# Designing a nanobody against a peptidyl-prolyl cis-trans isomerase

The target is a peptidyl-prolyl cis-trans isomerase: MTLTPDGLYYHDLALGTGEEAQLNDRVTIHYNGWHPDGTLFDSSVALEEPIQFVLGVREVILGWEVGIRGMKVGGRRILVIPPKLGYGSRGLPGVVPRNATLVFEVRLLDVRDQVLQSYRR

The starting nanobody, numbered sequentially along its chain: QVQLVESGGGLVQAGGSLRLSCAASGSDISYASMGWYRQAPGKQRELVATIDFNDGTAYADSVKGRFTISRDNAKNTVYLQMNSLKPEDTAVYYCRHLFPGEGRLYDYWGQGTQVTVSS

All structures and binding effects described here are computed predictions, not measurements.

## 1. R96E

The R96E variant will presumably bind far more weakly than the running best, which is the starting design. Binder R96, in CDR3, forms a salt bridge with target E59. Glutamate reverses the charge, likely turning attraction into repulsion, and the binder can no longer be placed reliably.

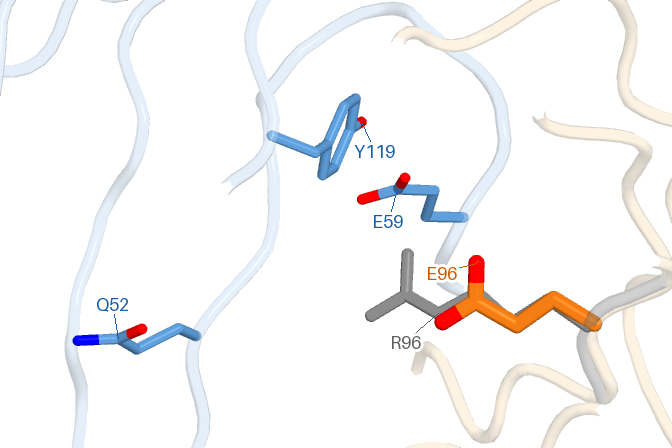
R96E laid onto the earlier pose, with the old side chain gray, the new one orange, and target Q52, E59 and Y119 blue. Here and below, any dashes link polar atoms that lie close in one sampled model; the text goes by what most predictions agree on, which may be fewer bonds.

## 2. F53I

Compared with the running best, F53I is predicted to be about equivalent, and it is not kept. In CDR2, isoleucine rests against target Y87 as phenylalanine does. The backbone hydrogen bond to target R90 disappears while binder A58 gains contact with target R58, perhaps an even trade.

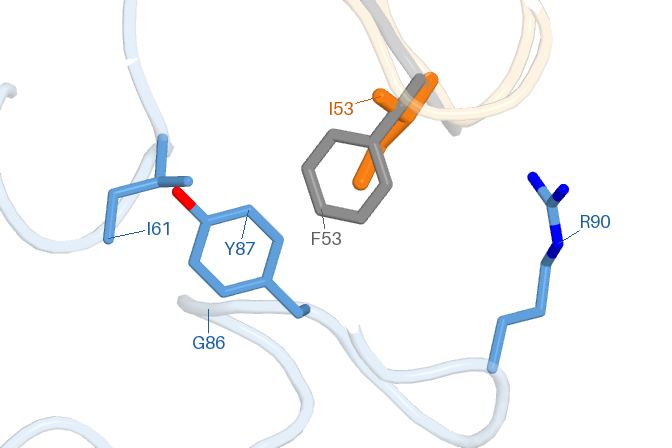
F53I with target Y87 and R90.

## 3. R96S

With R96S, predicted affinity worsens sharply. Serine is short and neutral, so it cannot replace the salt bridge to target E59, and no dependable binding pose emerges. Losing arginine appears costly even without an opposing charge.

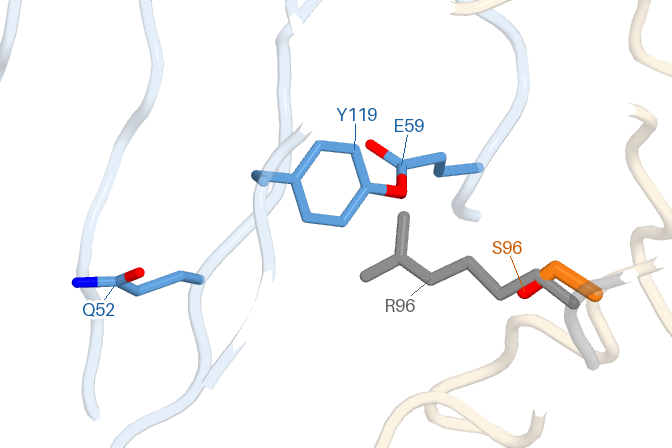
R96S with target Q52, E59 and Y119.

## 4. R96Y

In the modelled complex, R96Y is an affinity-reducing change. Tyrosine offers bulk and a hydroxyl but no positive charge for target E59, and the pose is again uncertain. The penalty is smaller than with serine, yet size seems a poor substitute for charge.

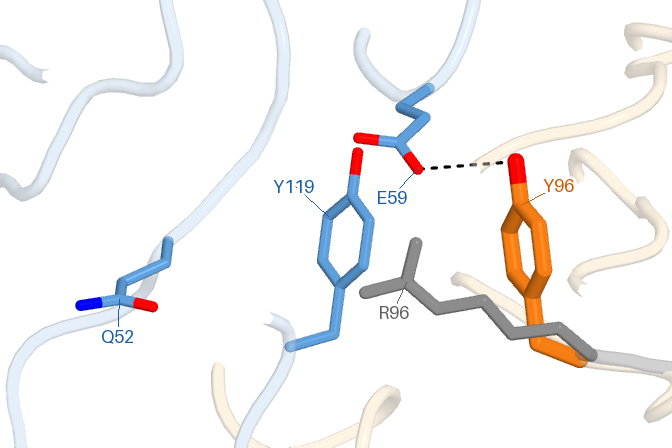
R96Y with target Q52, E59 and Y119.

## 5. D52E

After D52E, the binder is expected to show a large loss in affinity. Binder D52, in CDR2, lies against target R58 and forms a salt bridge with it. Glutamate keeps the charge but adds a methylene group. The extra length may fit poorly, though there is no trustworthy pose to inspect.

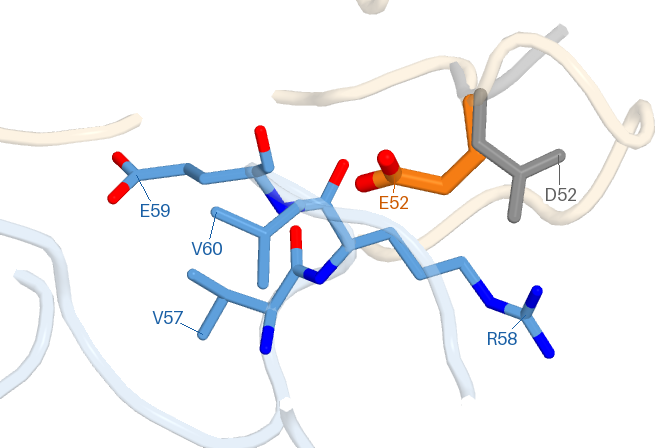
D52E laid onto the earlier pose, with target V57, R58, E59 and V60.

## 6. G101R

The G101R variant is predicted to bind more strongly, and it becomes the running best. Glycine in CDR3 only grazes the target, whereas arginine lies against target V95, plausibly using its nonpolar stem.

The pose shifts: binder R45 and R96 meet target Y119, and the binder's G103 backbone gains a hydrogen bond to target Y31, while binder S30 loses one to target R90. The benefit may therefore extend beyond the new side chain.

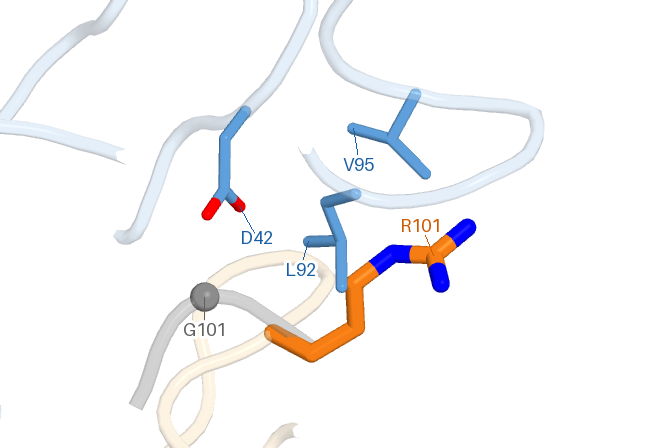
G101R with target D42, L92 and V95, the old binder laid onto the new pose.

## 7. D52G

Against the new running best, D52G is predicted to be worse. Removing the side chain removes the salt bridge and nearly all contact with target R58, the likely source of the penalty. The binder also shifts, and despite new contacts elsewhere, its Y37, R45 and R96 come away from target Y119.

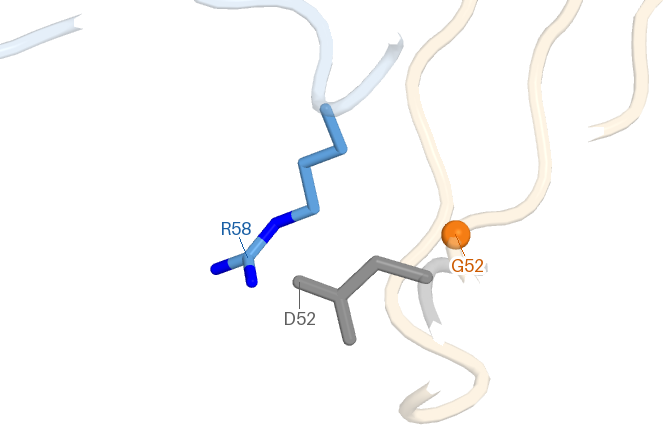
D52G with target R58.

## 8. G103N

With G103N, computed affinity worsens. The backbone of binder G103 hydrogen-bonds to target Y31 and D42. Asparagine keeps the D42 bond, adds one to the target's S43 backbone and touches target S43 and L47, but gives up the Y31 bond. Binder R104 also loses contact with target L47, suggesting that a side chain here intrudes on its neighbour.

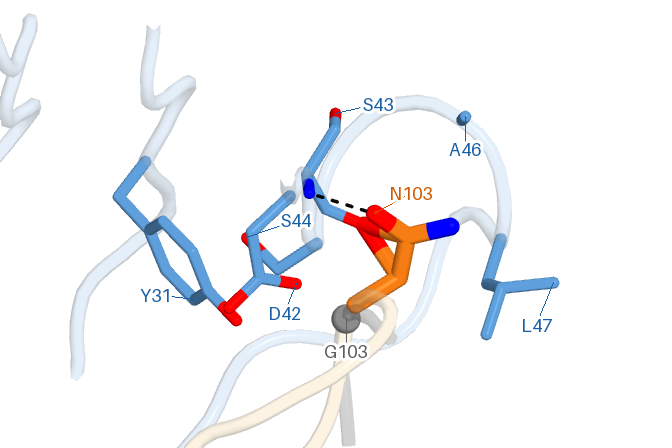
G103N with target Y31, D42, S43 and L47.

## 9. D52E

Now combined with G101R, D52E is modelled as a strongly affinity-reducing change. Glutamate keeps the packing and salt bridge with target R58, but the pose moves. Binder Y37, R45 and R96 lose target Y119, and gains such as a salt bridge from binder D61 to target R120 do not compensate. The longer side chain may preserve its own pairing at the expense of the wider fit.

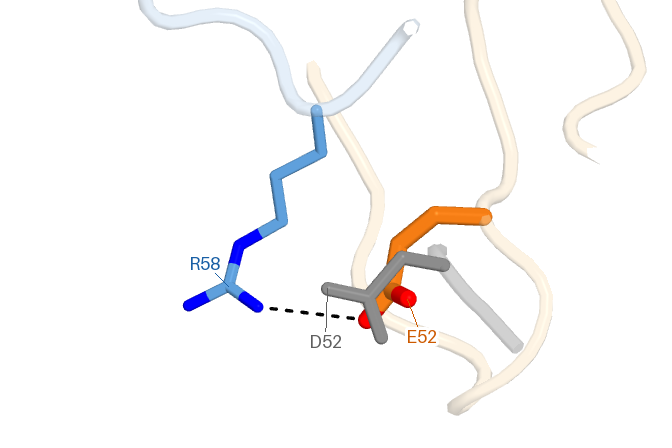
D52E with target R58.

## 10. R96N

After R96N, a steep loss in affinity is predicted. In the running best, binder R96 both pairs with target E59 and leans on target Y119. Short, neutral asparagine is poorly suited to either job, and the binder finds no convincing placement.

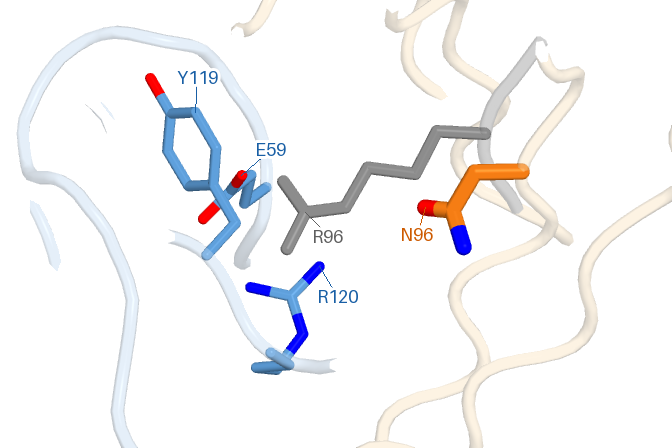
R96N with target E59, Y119 and R120.

## 11. T50W

The T50W variant is expected to bind far more weakly than the running best. Binder T50, in CDR2, hydrogen-bonds to the backbone of target V57. Tryptophan removes the hydroxyl and probably crowds the site, although the pose is too uncertain to confirm a clash.

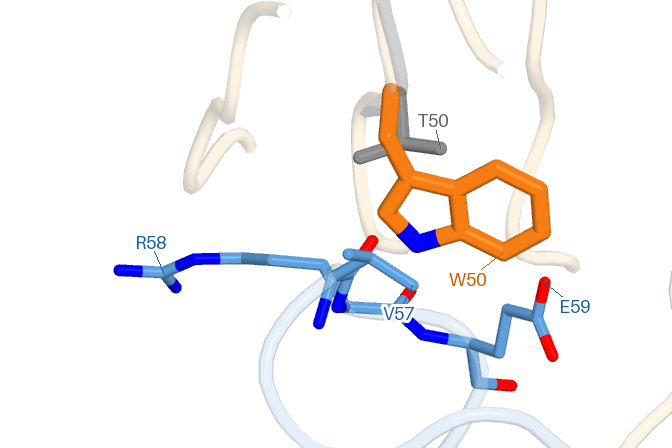
T50W laid onto the earlier pose, with target V57, R58 and E59.

## 12. G56P

Compared with the running best, G56P is predicted to be far worse. Binder G56, in CDR2, only brushes target R58, so lost contacts do not explain the result, and the variant has no reliable pose. Proline's ring may forbid a backbone shape that glycine allows.

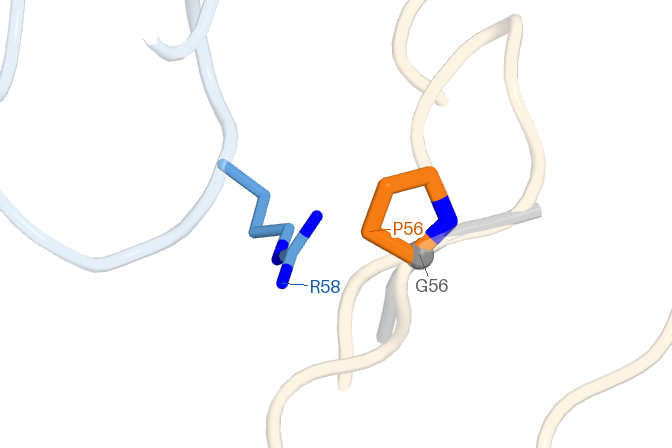
G56P laid onto the earlier pose, with target R58.

## 13. P100L

With P100L, predicted affinity improves greatly, and the change joins G101R in the running best. Proline in CDR3 makes only glancing contact with target V60 and Y87. Leucine reaches the aromatic side chains of target Y31 and W64, probably filling a hydrophobic pocket. Binder L105 also gains contact with target F53, while binder Y37 loses its hydrogen bond to target E59.

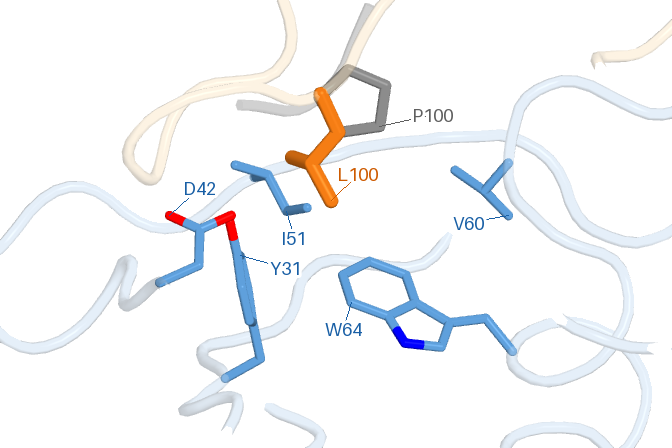
P100L with target Y31, V60 and W64.

## 14. L105H

In the modelled complex, L105H reduces affinity severely. Like leucine, histidine at this CDR3 position sits against target I51 and F53, and it even adds a hydrogen bond to the target's Q52 backbone. The contacts alone do not account for the loss. One possibility is the cost of stripping water from a polar ring on a hydrophobic patch.

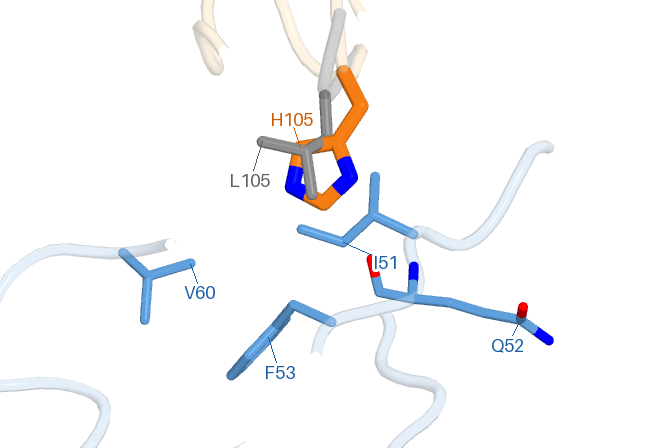
L105H with target I51, Q52 and F53.

## 15. F53W

After F53W, expected affinity is on par with the running best, and the change is not kept. Tryptophan at binder position 53 still contacts target Y87 but lacks the backbone hydrogen bond to target R90. A larger ring appears tolerated without bringing any advantage.

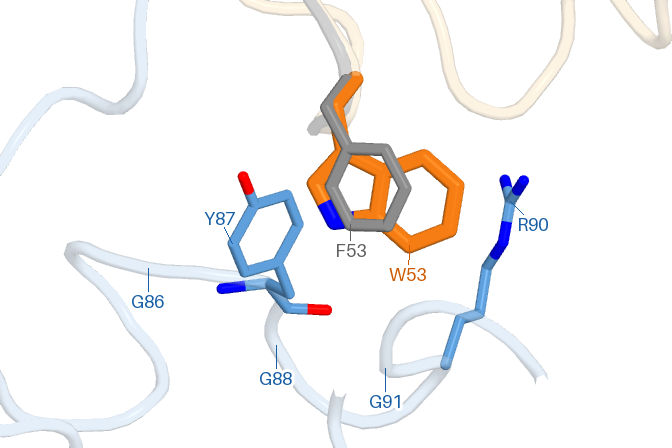
F53W with target Y87 and R90.

## 16. F53I

The F53I variant, now built on G101R and P100L, is predicted to bind more strongly and becomes the running best. Isoleucine keeps the contact with target Y87 and, this time, the backbone hydrogen bond to target R90. Binder S30 and Y31 also settle against R90, although binder L105 leaves target F53.

Because the same change is neutral in the starting design, its value seems to depend on how the rest of the binder sits.

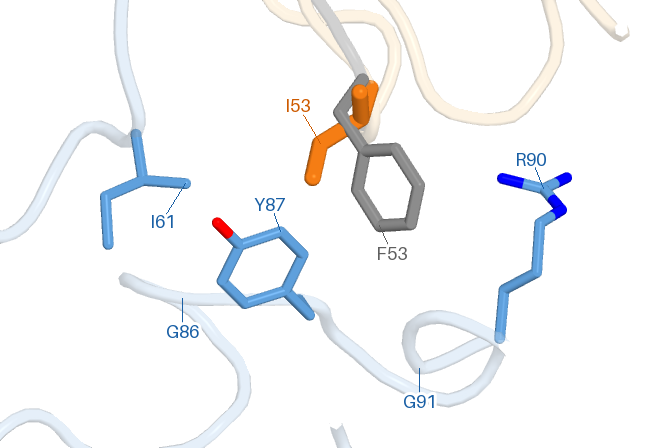
F53I with target I61, Y87 and R90.

## 17. D52Q

Against the running best, D52Q is predicted to be worse. Glutamine stays against target R58 and hydrogen-bonds to the target backbone at R58 and V60, but cannot form the salt bridge. Binder S33 and N54 also lose hydrogen bonds to the backbones of target E59 and G86, respectively. The new neutral bonds apparently fail to cover these losses.

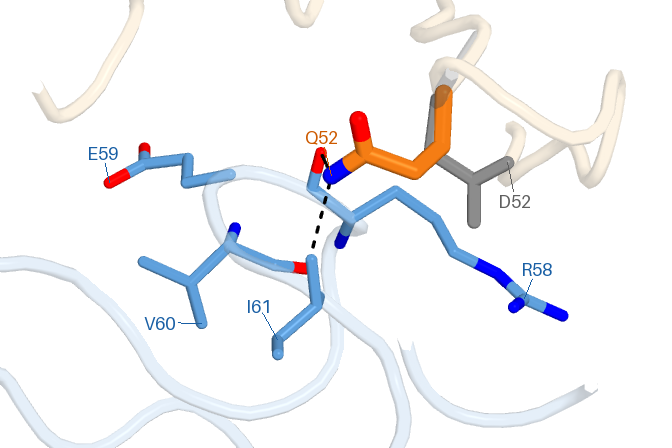
D52Q with target R58, E59 and V60.

## 18. L100F

With L100F, computed affinity falls sharply. Phenylalanine retains contact with target Y31 and W64 and adds target I51, so no missing contact explains the drop. The rigid ring may be too large, or the wrong shape, for a pocket that suits leucine.

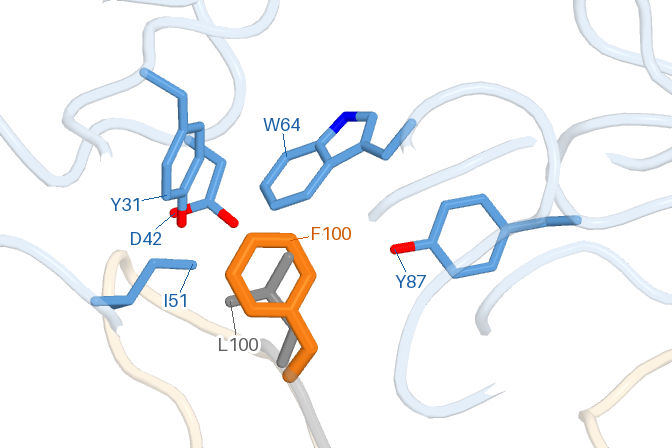
L100F with target Y31, I51 and W64.

## 19. G103T

G103T is modelled as a strongly affinity-reducing change. Threonine keeps the backbone hydrogen bond to target Y31 but loses the one to target D42, while pressing against target D42, S43 and L47. Among mixed gains and losses elsewhere, binder R104 again parts from target L47. Asparagine and threonine each sacrifice a backbone bond, which suggests that this stretch fits best without a side chain.

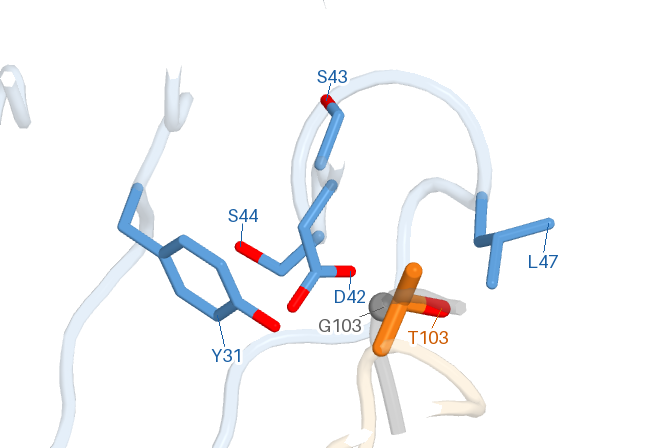
G103T with target Y31, D42, S43 and L47.

## What the target wants from a binder

The overall best design carries G101R, P100L and F53I, and is predicted to bind far better than the start, with a confidently modelled interface.

Its sequence: QVQLVESGGGLVQAGGSLRLSCAASGSDISYASMGWYRQAPGKQRELVATIDINDGTAYADSVKGRFTISRDNAKNTVYLQMNSLKPEDTAVYYCRHLFLREGRLYDYWGQGTQVTVSS

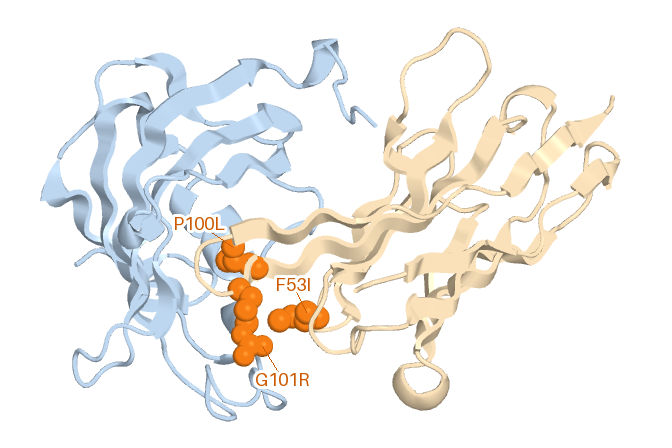
The final complex, with the target pale blue, the binder pale orange and the changed side chains I53, L100 and R101 as orange spheres.

The predictions favor charge pairing at adjacent target residues: binder D52 with target R58, and binder R96 with target E59. Every replacement tried at either position fares worse, even the charge-preserving D52E, so reach appears to matter alongside charge.

They also favor medium-sized aliphatic side chains on hydrophobic surfaces: binder L100 against target Y31 and W64, L105 against target I51 and, once the other changes are present, I53 against target Y87. At binder position 101, they prefer arginine, which reaches target V95, to glycine.

Close to the target, they favor keeping binder T50 for its hydrogen bond, G103 for its backbone bonds to target Y31 and D42, and G56, presumably for loop shape. They argue against bulk at binder position 50, proline at 56, phenylalanine at 100, a side chain at 103 and a polar ring at 105, even where such changes add contacts.